# Mutating a nanobody against the thioredoxin-like protein YusE

The target, YusE from Sporolactobacillaceae: MKDLSVEAYETMSEDGVVGLFFKTPFCGTCQLAEQLLNLTFQALDGKGTPTYMCRAGEWEEYLSEWRIESVPCLIFVKDGQVLEKLYAFESVTKLYQLYQHYQ

The starting nanobody (VHH): QVQLQESGGGLVQAGGSLRLSCAASGRGPTVAEFGWYRQAPGKERELVATIFLDGGAEYADSVRGRFTIARDNAKNTVYLQMNSLNPEDTAVYYCNAWASTPDDPDLHLYWGQGTQVTVSS

Modelled complex:
């Protein structure tokens, strides 16, 4: 999962849905969520929505606009609009289904 | 629930120093990251400095070498030592914190109410 800066996001020419995974350093629940996401990406075998890691402290203005209140948090965004917001990283199976929906 | 309270702002002459403090209180918060931000009149709020749980720190270019961020984990308090102040440092300074509590291991973002720093020439 590649890091994405706010500047790179704002200059991104992306026509489809992208996943944004918000985390902080020194966050145990973020580490667990990231592990589940990496397993999910392996199961998708490169066919999932492109997903980026976002350091929450860098994205403060967007977190406010999108009403992201805690980390870990995964959102799916198209054209600046949040389509889905997830705080509970329950299983690889549920994450896989979510990614299939947004393919 | 976590509460943040800033202190230490005020009026200071150019070239002077101030030390800001921000204490996190509540039911056993663990603060993964403290940040100091500032907002001058007519400008957007900007990051000044960040400090992580391990003491690692990052600074905006405009304050590097003049400001020092530090934290006391036993007191859940962050400090901003501001030296060589100039009138462009005039702003309301806010602390924030990404913190968990015993009841919620996810990190939530909390903001203080801000403290005014005014640097006169």
């Amino acid at each position: 999962m590649k890091d994405l800066s706010v500047e790179a996001y704002e200059t991104m020419s992306e026509d489809g849905v992208v996943g944004l995974f918000f985390k902080t350093p020194f966050c145990g629940t973020c580490q667990l969520a990231e592990q589940l996401l990496n397993l999910t990406f392996q199961a998708l075998d490169g066919k999932g929505t492109p997903t980026y890691m976002c350091r929450a402290g860098e994205w403060e203005e967007y977190l406010s606009e999108w009403r992201i209140e805690s980390v870990p948090c995964l959102i799916f965004v198209k054209d600046g609009q949040v389509l889905e917001k997830l705080y509970a990283f329950e299983s690889v199976t549920k994450l896989y289904q979510l990614y299939q929906h947004y393919q | 629930q976590v509460q943040l309270q800033e202190s230490g702002g005020g009026l200071v002459q150019a070239g002077g120093s101030l030390r800001l403090s921000c204490a996190a209180s509540g039911r056993g918060p663990t603060v993964a990251e403290f940040g100091w931000y500032r907002q001058a009149p007519g400008k957007e709020r900007e990051l000044v400095a960040t400090i992580f749980l391990d003491g690692g720190a990052e600074y905006a270019d405009s304050v590097r070498g003049r400001f020092t961020i530090a934290r006391d984990n036993a007191k859940n308090t962050v400090y901003l030592q501001m030296n060589s102040l100039n009138p462009e440092d005039t702003a309301v300074y806010y602390c924030n914190a990404w913190a968990s509590t015993p009841d919620d291991p996810d990190l939530h973002l909390y903001w203080g109410q801000g403290t005014q720093v005014t640097v006169s020439s």

The site on the target includes two loop segments, T24 to C27 and E69 to P72, along with R55 on a strand and the helical residues T29, A56, G57, E60, E61 and L63. The binder meets it with its framework and its three binding loops, CDR1, CDR2 and CDR3. Numbering is sequential along each chain and follows no antibody scheme.

Each round makes a mutation in the parent, the best binder so far. All structures and outcomes here are computed predictions, not laboratory measurements.

## Round 1: D to S at position 54

Q: What does a small, neutral serine do at this CDR2 position?

A: Predicted binding is much weaker. The parent's D54 rests against target F26, while the serine variant cannot be placed reliably. The lost charge or the shorter reach may matter.

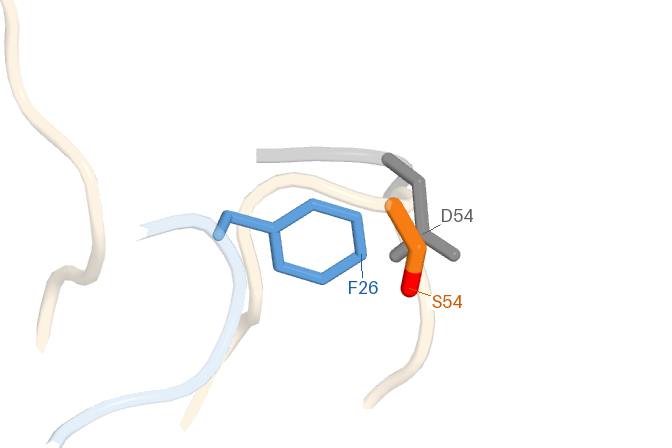
D to S at position 54 beside target F26, overlaid on the parent's pose, with the old side chain gray, the new one orange and the target blue. Throughout, dashed lines are the polar contacts of just the one model drawn; the text follows the consensus of the predictions, so the two can differ.

## Round 2: W to F at position 98

Q: Can phenylalanine stand in for tryptophan in CDR3?

A: The swap makes predicted binding far weaker. Binder W98 lies against target T24, A56, L63, S70 and V71, bridging separate parts of the site. Phenylalanine gives no dependable pose, probably because its single ring cannot span that surface.

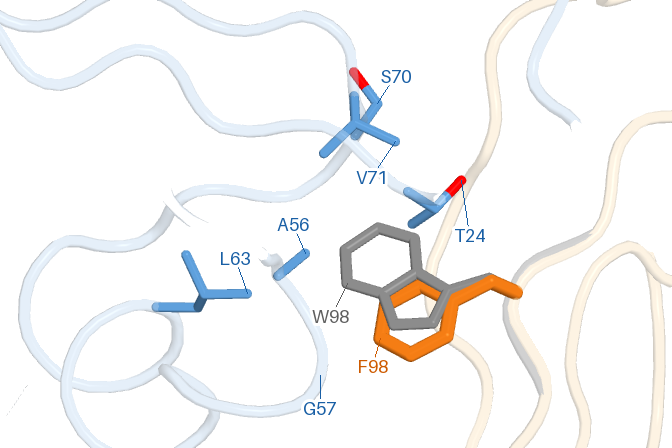
W to F at position 98, overlaid on the parent's pose, with target T24, A56, L63, S70 and V71.

## Round 3: D to R at position 54

Q: What follows from reversing this charge in CDR2?

A: Much weaker predicted binding follows. The compact aspartate touches target F26, but with a long, positive arginine the binder's placement becomes uncertain. Size and charge change together, so either could be responsible.

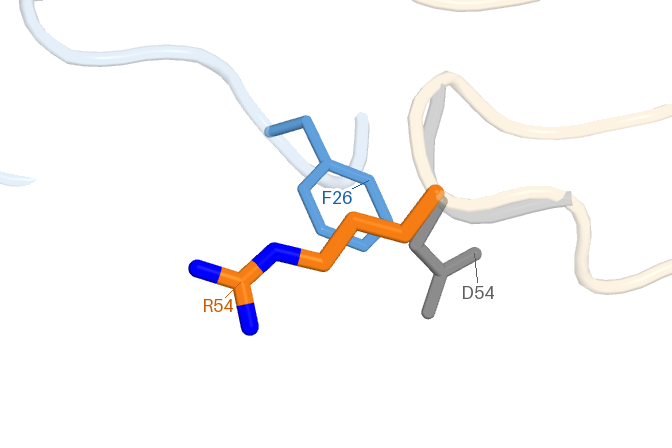
D to R at position 54, overlaid on the parent's pose near target F26.

## Round 4: L to M at position 53

Q: How does one hydrophobic residue compare with another in CDR2?

A: With methionine, predicted binding is far weaker. Binder L53 presses against target F26, and the variant has no trustworthy pose. Branched leucine may fit the ring in a way that flexible methionine does not.

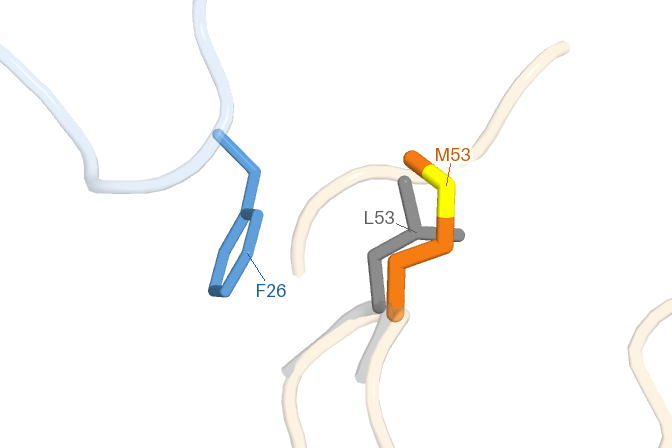
L to M at position 53, overlaid on the parent's pose near target F26.

## Round 5: L to N at position 107

Q: What happens when a polar amide replaces this CDR3 leucine?

A: Predicted binding becomes much stronger. Binder L107 touches target C27 and V71 and forms a backbone-to-backbone hydrogen bond with V71. Asparagine keeps that bond and the C27 contact, gives up the V71 packing, and adds a hydrogen bond to target T24.

Pairing with the threonine plausibly suits this spot, even though binder H108 loses its hydrogen bond to the backbone of target E69. This variant becomes the parent.

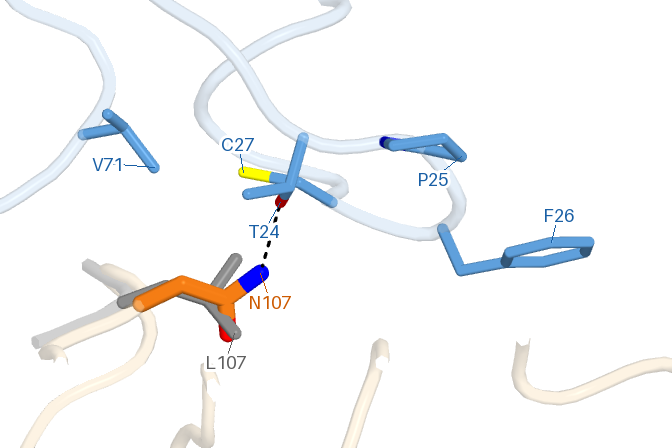
L to N at position 107, with target T24, C27 and V71.

## Round 6: N to I at position 107

Q: How does isoleucine fare at the same position?

A: It gives far weaker predicted binding. Isoleucine's side chain cannot make the hydrogen bond that N107 offers target T24, and no reliable complex emerges. This fits a preference for a polar group here.

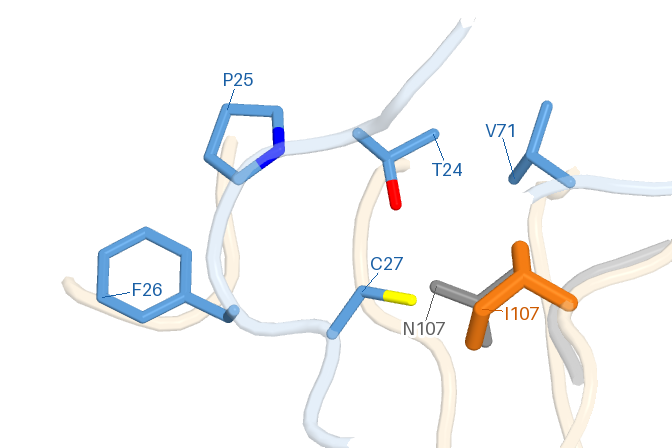
N to I at position 107, with target T24, C27 and V71.

## Round 7: D to Q at position 54

Q: What is the effect of glutamine in CDR2, with N107 in place?

A: Predicted binding is much weaker. Where D54 sits against target F26, the longer, uncharged glutamine leaves the pose unresolved. Being polar is apparently not enough.

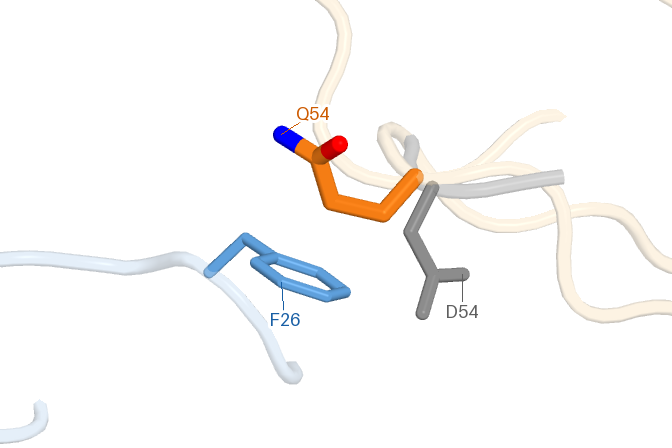
D to Q at position 54, beside target F26.

## Round 8: D to I at position 54

Q: How does a branched hydrophobic residue perform here?

A: Again predicted binding is far weaker. Isoleucine might seem a more natural neighbor than aspartate for the ring of target F26, yet the variant finds no convincing placement. The contacts do not explain why.

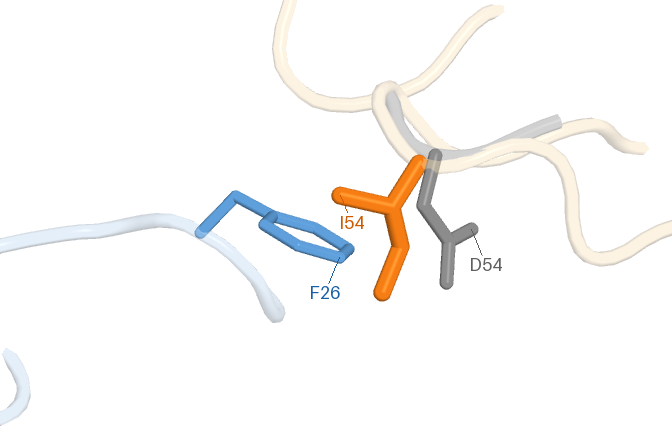
D to I at position 54, overlaid on the parent's pose near target F26.

## Round 9: N to E at position 107

Q: What does a longer, acidic side chain do in CDR3?

A: Predicted binding is essentially unchanged. Like asparagine, glutamate hydrogen-bonds to target T24, touches C27 and pairs with the V71 backbone, which probably accounts for the tie. Binder H108 regains its bond to the backbone of target E69 without evident benefit. The parent keeps N107.

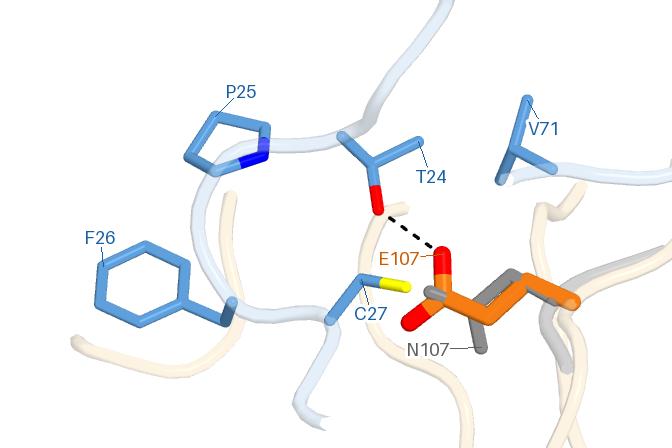
N to E at position 107, with target T24, C27 and V71.

## Round 10: A to Q at position 32

Q: What comes of enlarging this CDR1 residue to glutamine?

A: The result is much weaker predicted binding. Binder A32 tucks against target F26, whereas the glutamine variant has no settled pose. There may be little room here for more than a methyl group.

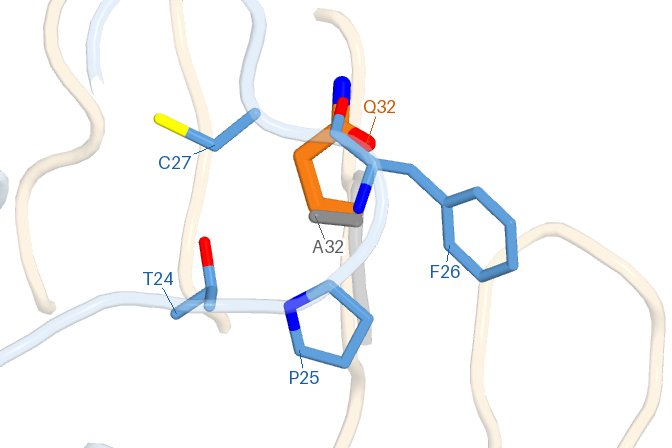
A to Q at position 32, with target T24, P25, F26 and C27.

## Round 11: F to G at position 52

Q: What if glycine replaces this aromatic residue in CDR2?

A: Predicted binding turns far weaker. Binder F52 covers target P25 and F26, both good partners for an aromatic ring. Glycine has no side chain to offer them, which likely explains why the complex is no longer well defined.

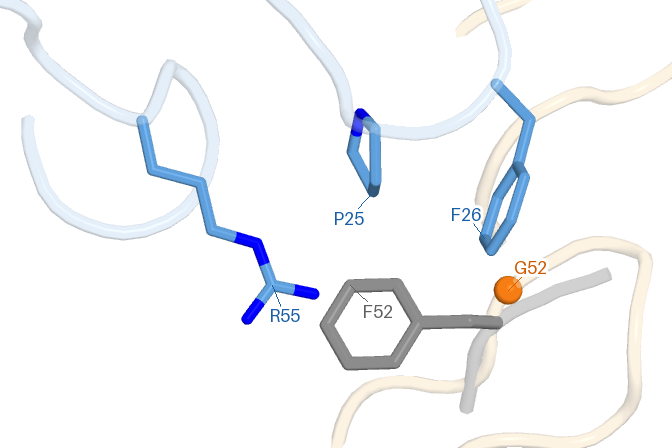
F to G at position 52, with target P25, F26 and R55.

## Round 12: E to R at position 33

Q: How does the design respond to a charge reversal in CDR1?

A: Its predicted binding is much stronger. Binder E33 only grazes target T24, P25 and G57. Arginine lies against G57 and forms a salt bridge with target E60, so a marginal acid gives way to a complementary charge.

The surroundings shift too. Binder Y37, N96 and W98 gain hydrogen bonds to target E60, while binder R45 loses its salt bridge to it and W98 loses contact with target T24 and S70. The new network around E60 probably outweighs these losses. The parent now carries R33 and N107.

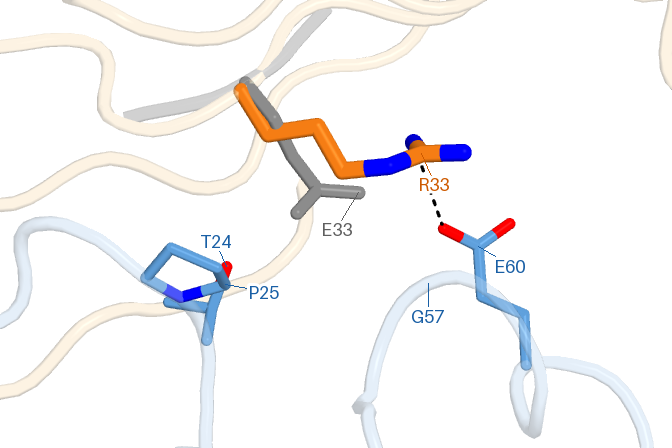
E to R at position 33, with target T24, P25, G57 and E60.

## Round 13: D to L at position 54

Q: What does leucine do at this CDR2 position in the new parent?

A: It makes predicted binding far weaker. The binder adopts a different pose: instead of meeting target F26, residue 54 touches target E84 and L98, with a backbone hydrogen bond to E84. These new contacts seem a poor substitute for the original arrangement.

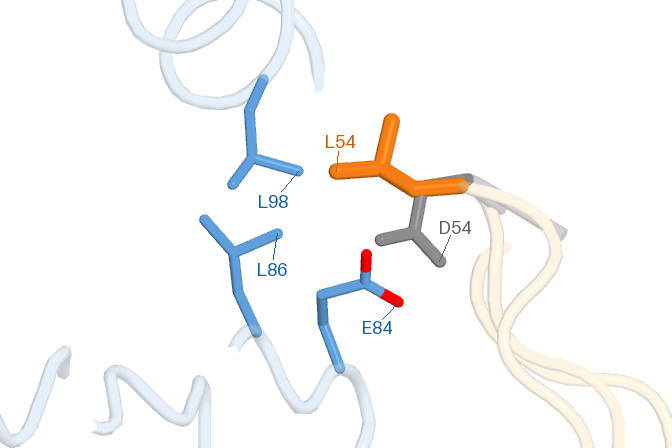
D to L at position 54, with the parent overlaid on the new pose near target E84, L86 and L98.

## Round 14: D to R at position 54

Q: How does arginine fare here alongside R33 and N107?

A: Predicted binding is much weaker, as in round 3. Replacing the aspartate next to target F26 again leaves the pose in doubt, so the gains elsewhere do not rescue this mutation.

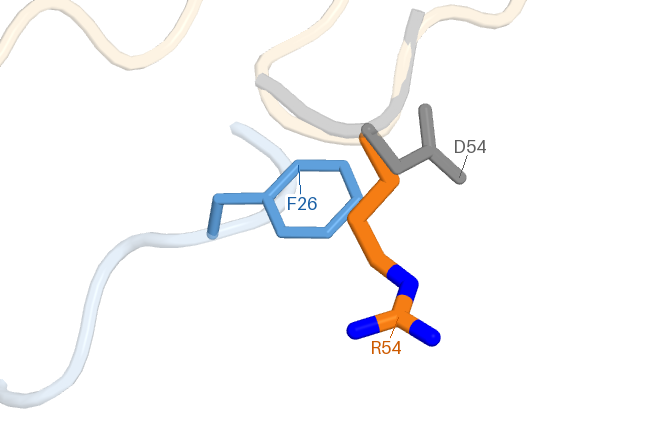
D to R at position 54, overlaid on the parent's pose beside target F26.

## Round 15: D to E at position 54

Q: What if the side chain lengthens but stays acidic?

A: Even this gives far weaker predicted binding. Glutamate adds just one methylene to the residue touching target F26, yet no credible pose results. Aspartate's exact geometry may matter, perhaps for shaping CDR2, though the contacts do not show this.

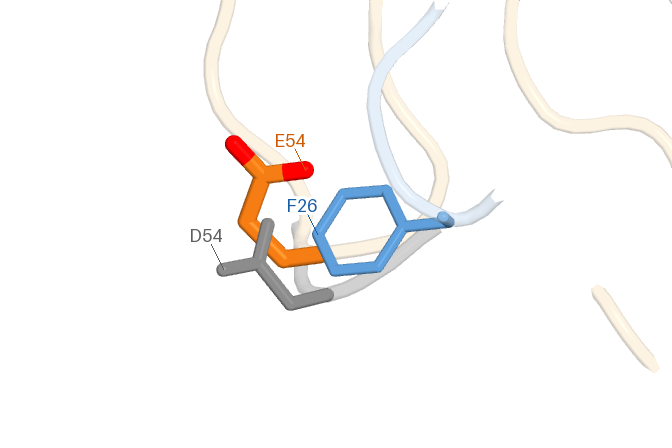
D to E at position 54, beside target F26.

## Round 16: N to H at position 107

Q: How does histidine's polar ring compare with the CDR3 amide?

A: Predicted binding stays about level. In this parent, N107 rests against target T24 and C27 and bonds to the V71 backbone. Histidine keeps the C27 contact and backbone bond, packs against V71, and hydrogen-bonds to target T24 and the F26 backbone.

Binder W98 regains contact with target T24, but binder A32 and F52 lose theirs with F26. The gains and losses appear to cancel, and N107 stays.

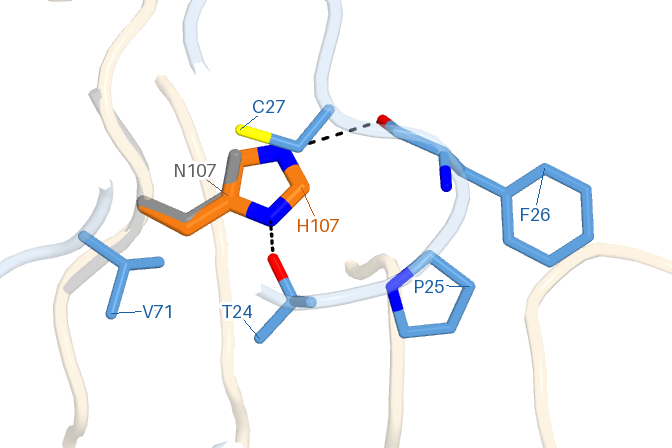
N to H at position 107, with target T24, F26, C27 and V71.

## Round 17: N to D at position 107

Q: What happens when the amide becomes an acid of similar size?

A: Predicted binding is much weaker. Aspartate hydrogen-bonds to target T24 and keeps the V71 backbone bond, but loses asparagine's contact with C27. Binder A32 and F52 also come away from target F26, although binder W98 and D106 gain contacts with target T24 and V71, respectively.

Glutamate is tolerated in round 9, so charge alone is an unlikely cause. Losing packing at both C27 and F26 is more plausible.

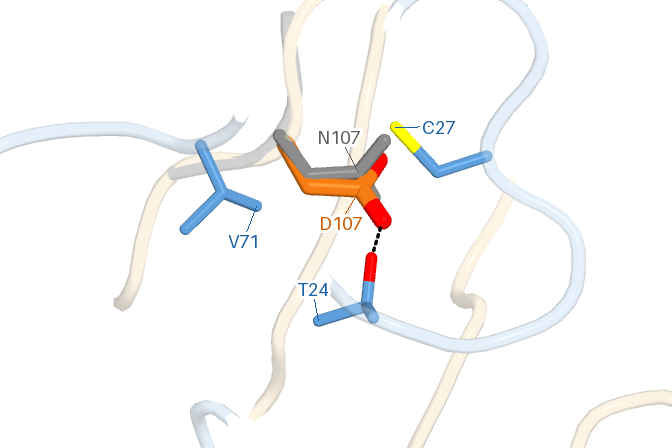
N to D at position 107, with target T24, C27 and V71.

## Round 18: L to K at position 109

Q: What does a positive lysine do in place of this CDR3 leucine?

A: It leaves predicted binding far weaker. Binder L109 lies against target E60. Lysine could in principle pair with that acid, but the variant cannot be positioned with confidence. With binder R33 already engaging E60, another positive charge may disturb the network.

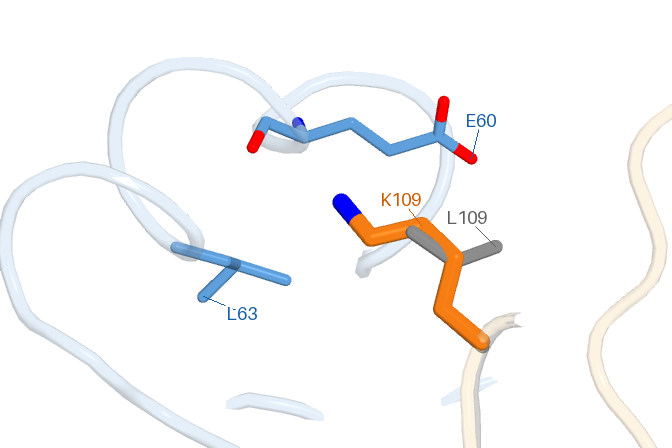
L to K at position 109, overlaid on the parent's pose near target E60 and L63.

## The final design

The best design combines L to N at position 107 with E to R at position 33, and its predicted binding is much stronger than the starting nanobody's, with a confidently modelled interface.

Its sequence: QVQLQESGGGLVQAGGSLRLSCAASGRGPTVARFGWYRQAPGKERELVATIFLDGGAEYADSVRGRFTIARDNAKNTVYLQMNSLNPEDTAVYYCNAWASTPDDPDNHLYWGQGTQVTVSS

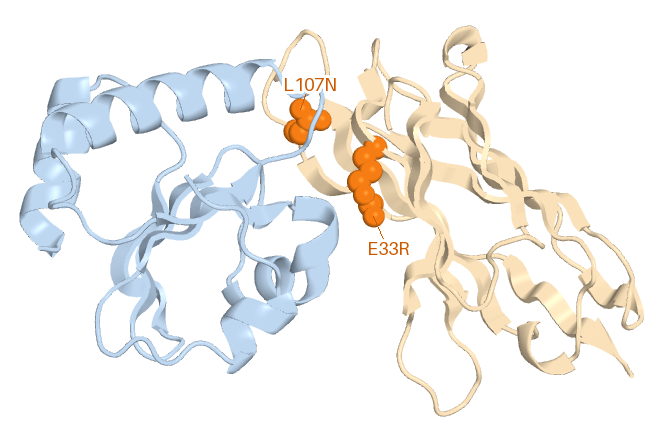
The final complex, with the target pale blue, the binder pale orange and the side chains that differ from the start as orange spheres.

## What YusE wants from a binder

At target E60, the predictions favor arginine at binder position 33, supported by hydrogen bonds from binder Y37, N96 and W98. They prefer leucine to lysine at nearby position 109, so more positive charge is not automatically better. At position 98 they favor tryptophan over the smaller phenylalanine, its broad ring reaching target A56, L63 and V71.

At binder position 107, they favor a polar residue that meets target T24, stays against C27 and preserves the backbone bond with V71. Asparagine, glutamate and histidine serve comparably, while leucine, isoleucine and aspartate fare much worse.

Around target F26, the predictions favor keeping the binder's small A32, aromatic F52, branched L53 and short, acidic D54. Every replacement tried in this cluster makes predicted binding much weaker, so even conservative mutations are best avoided there.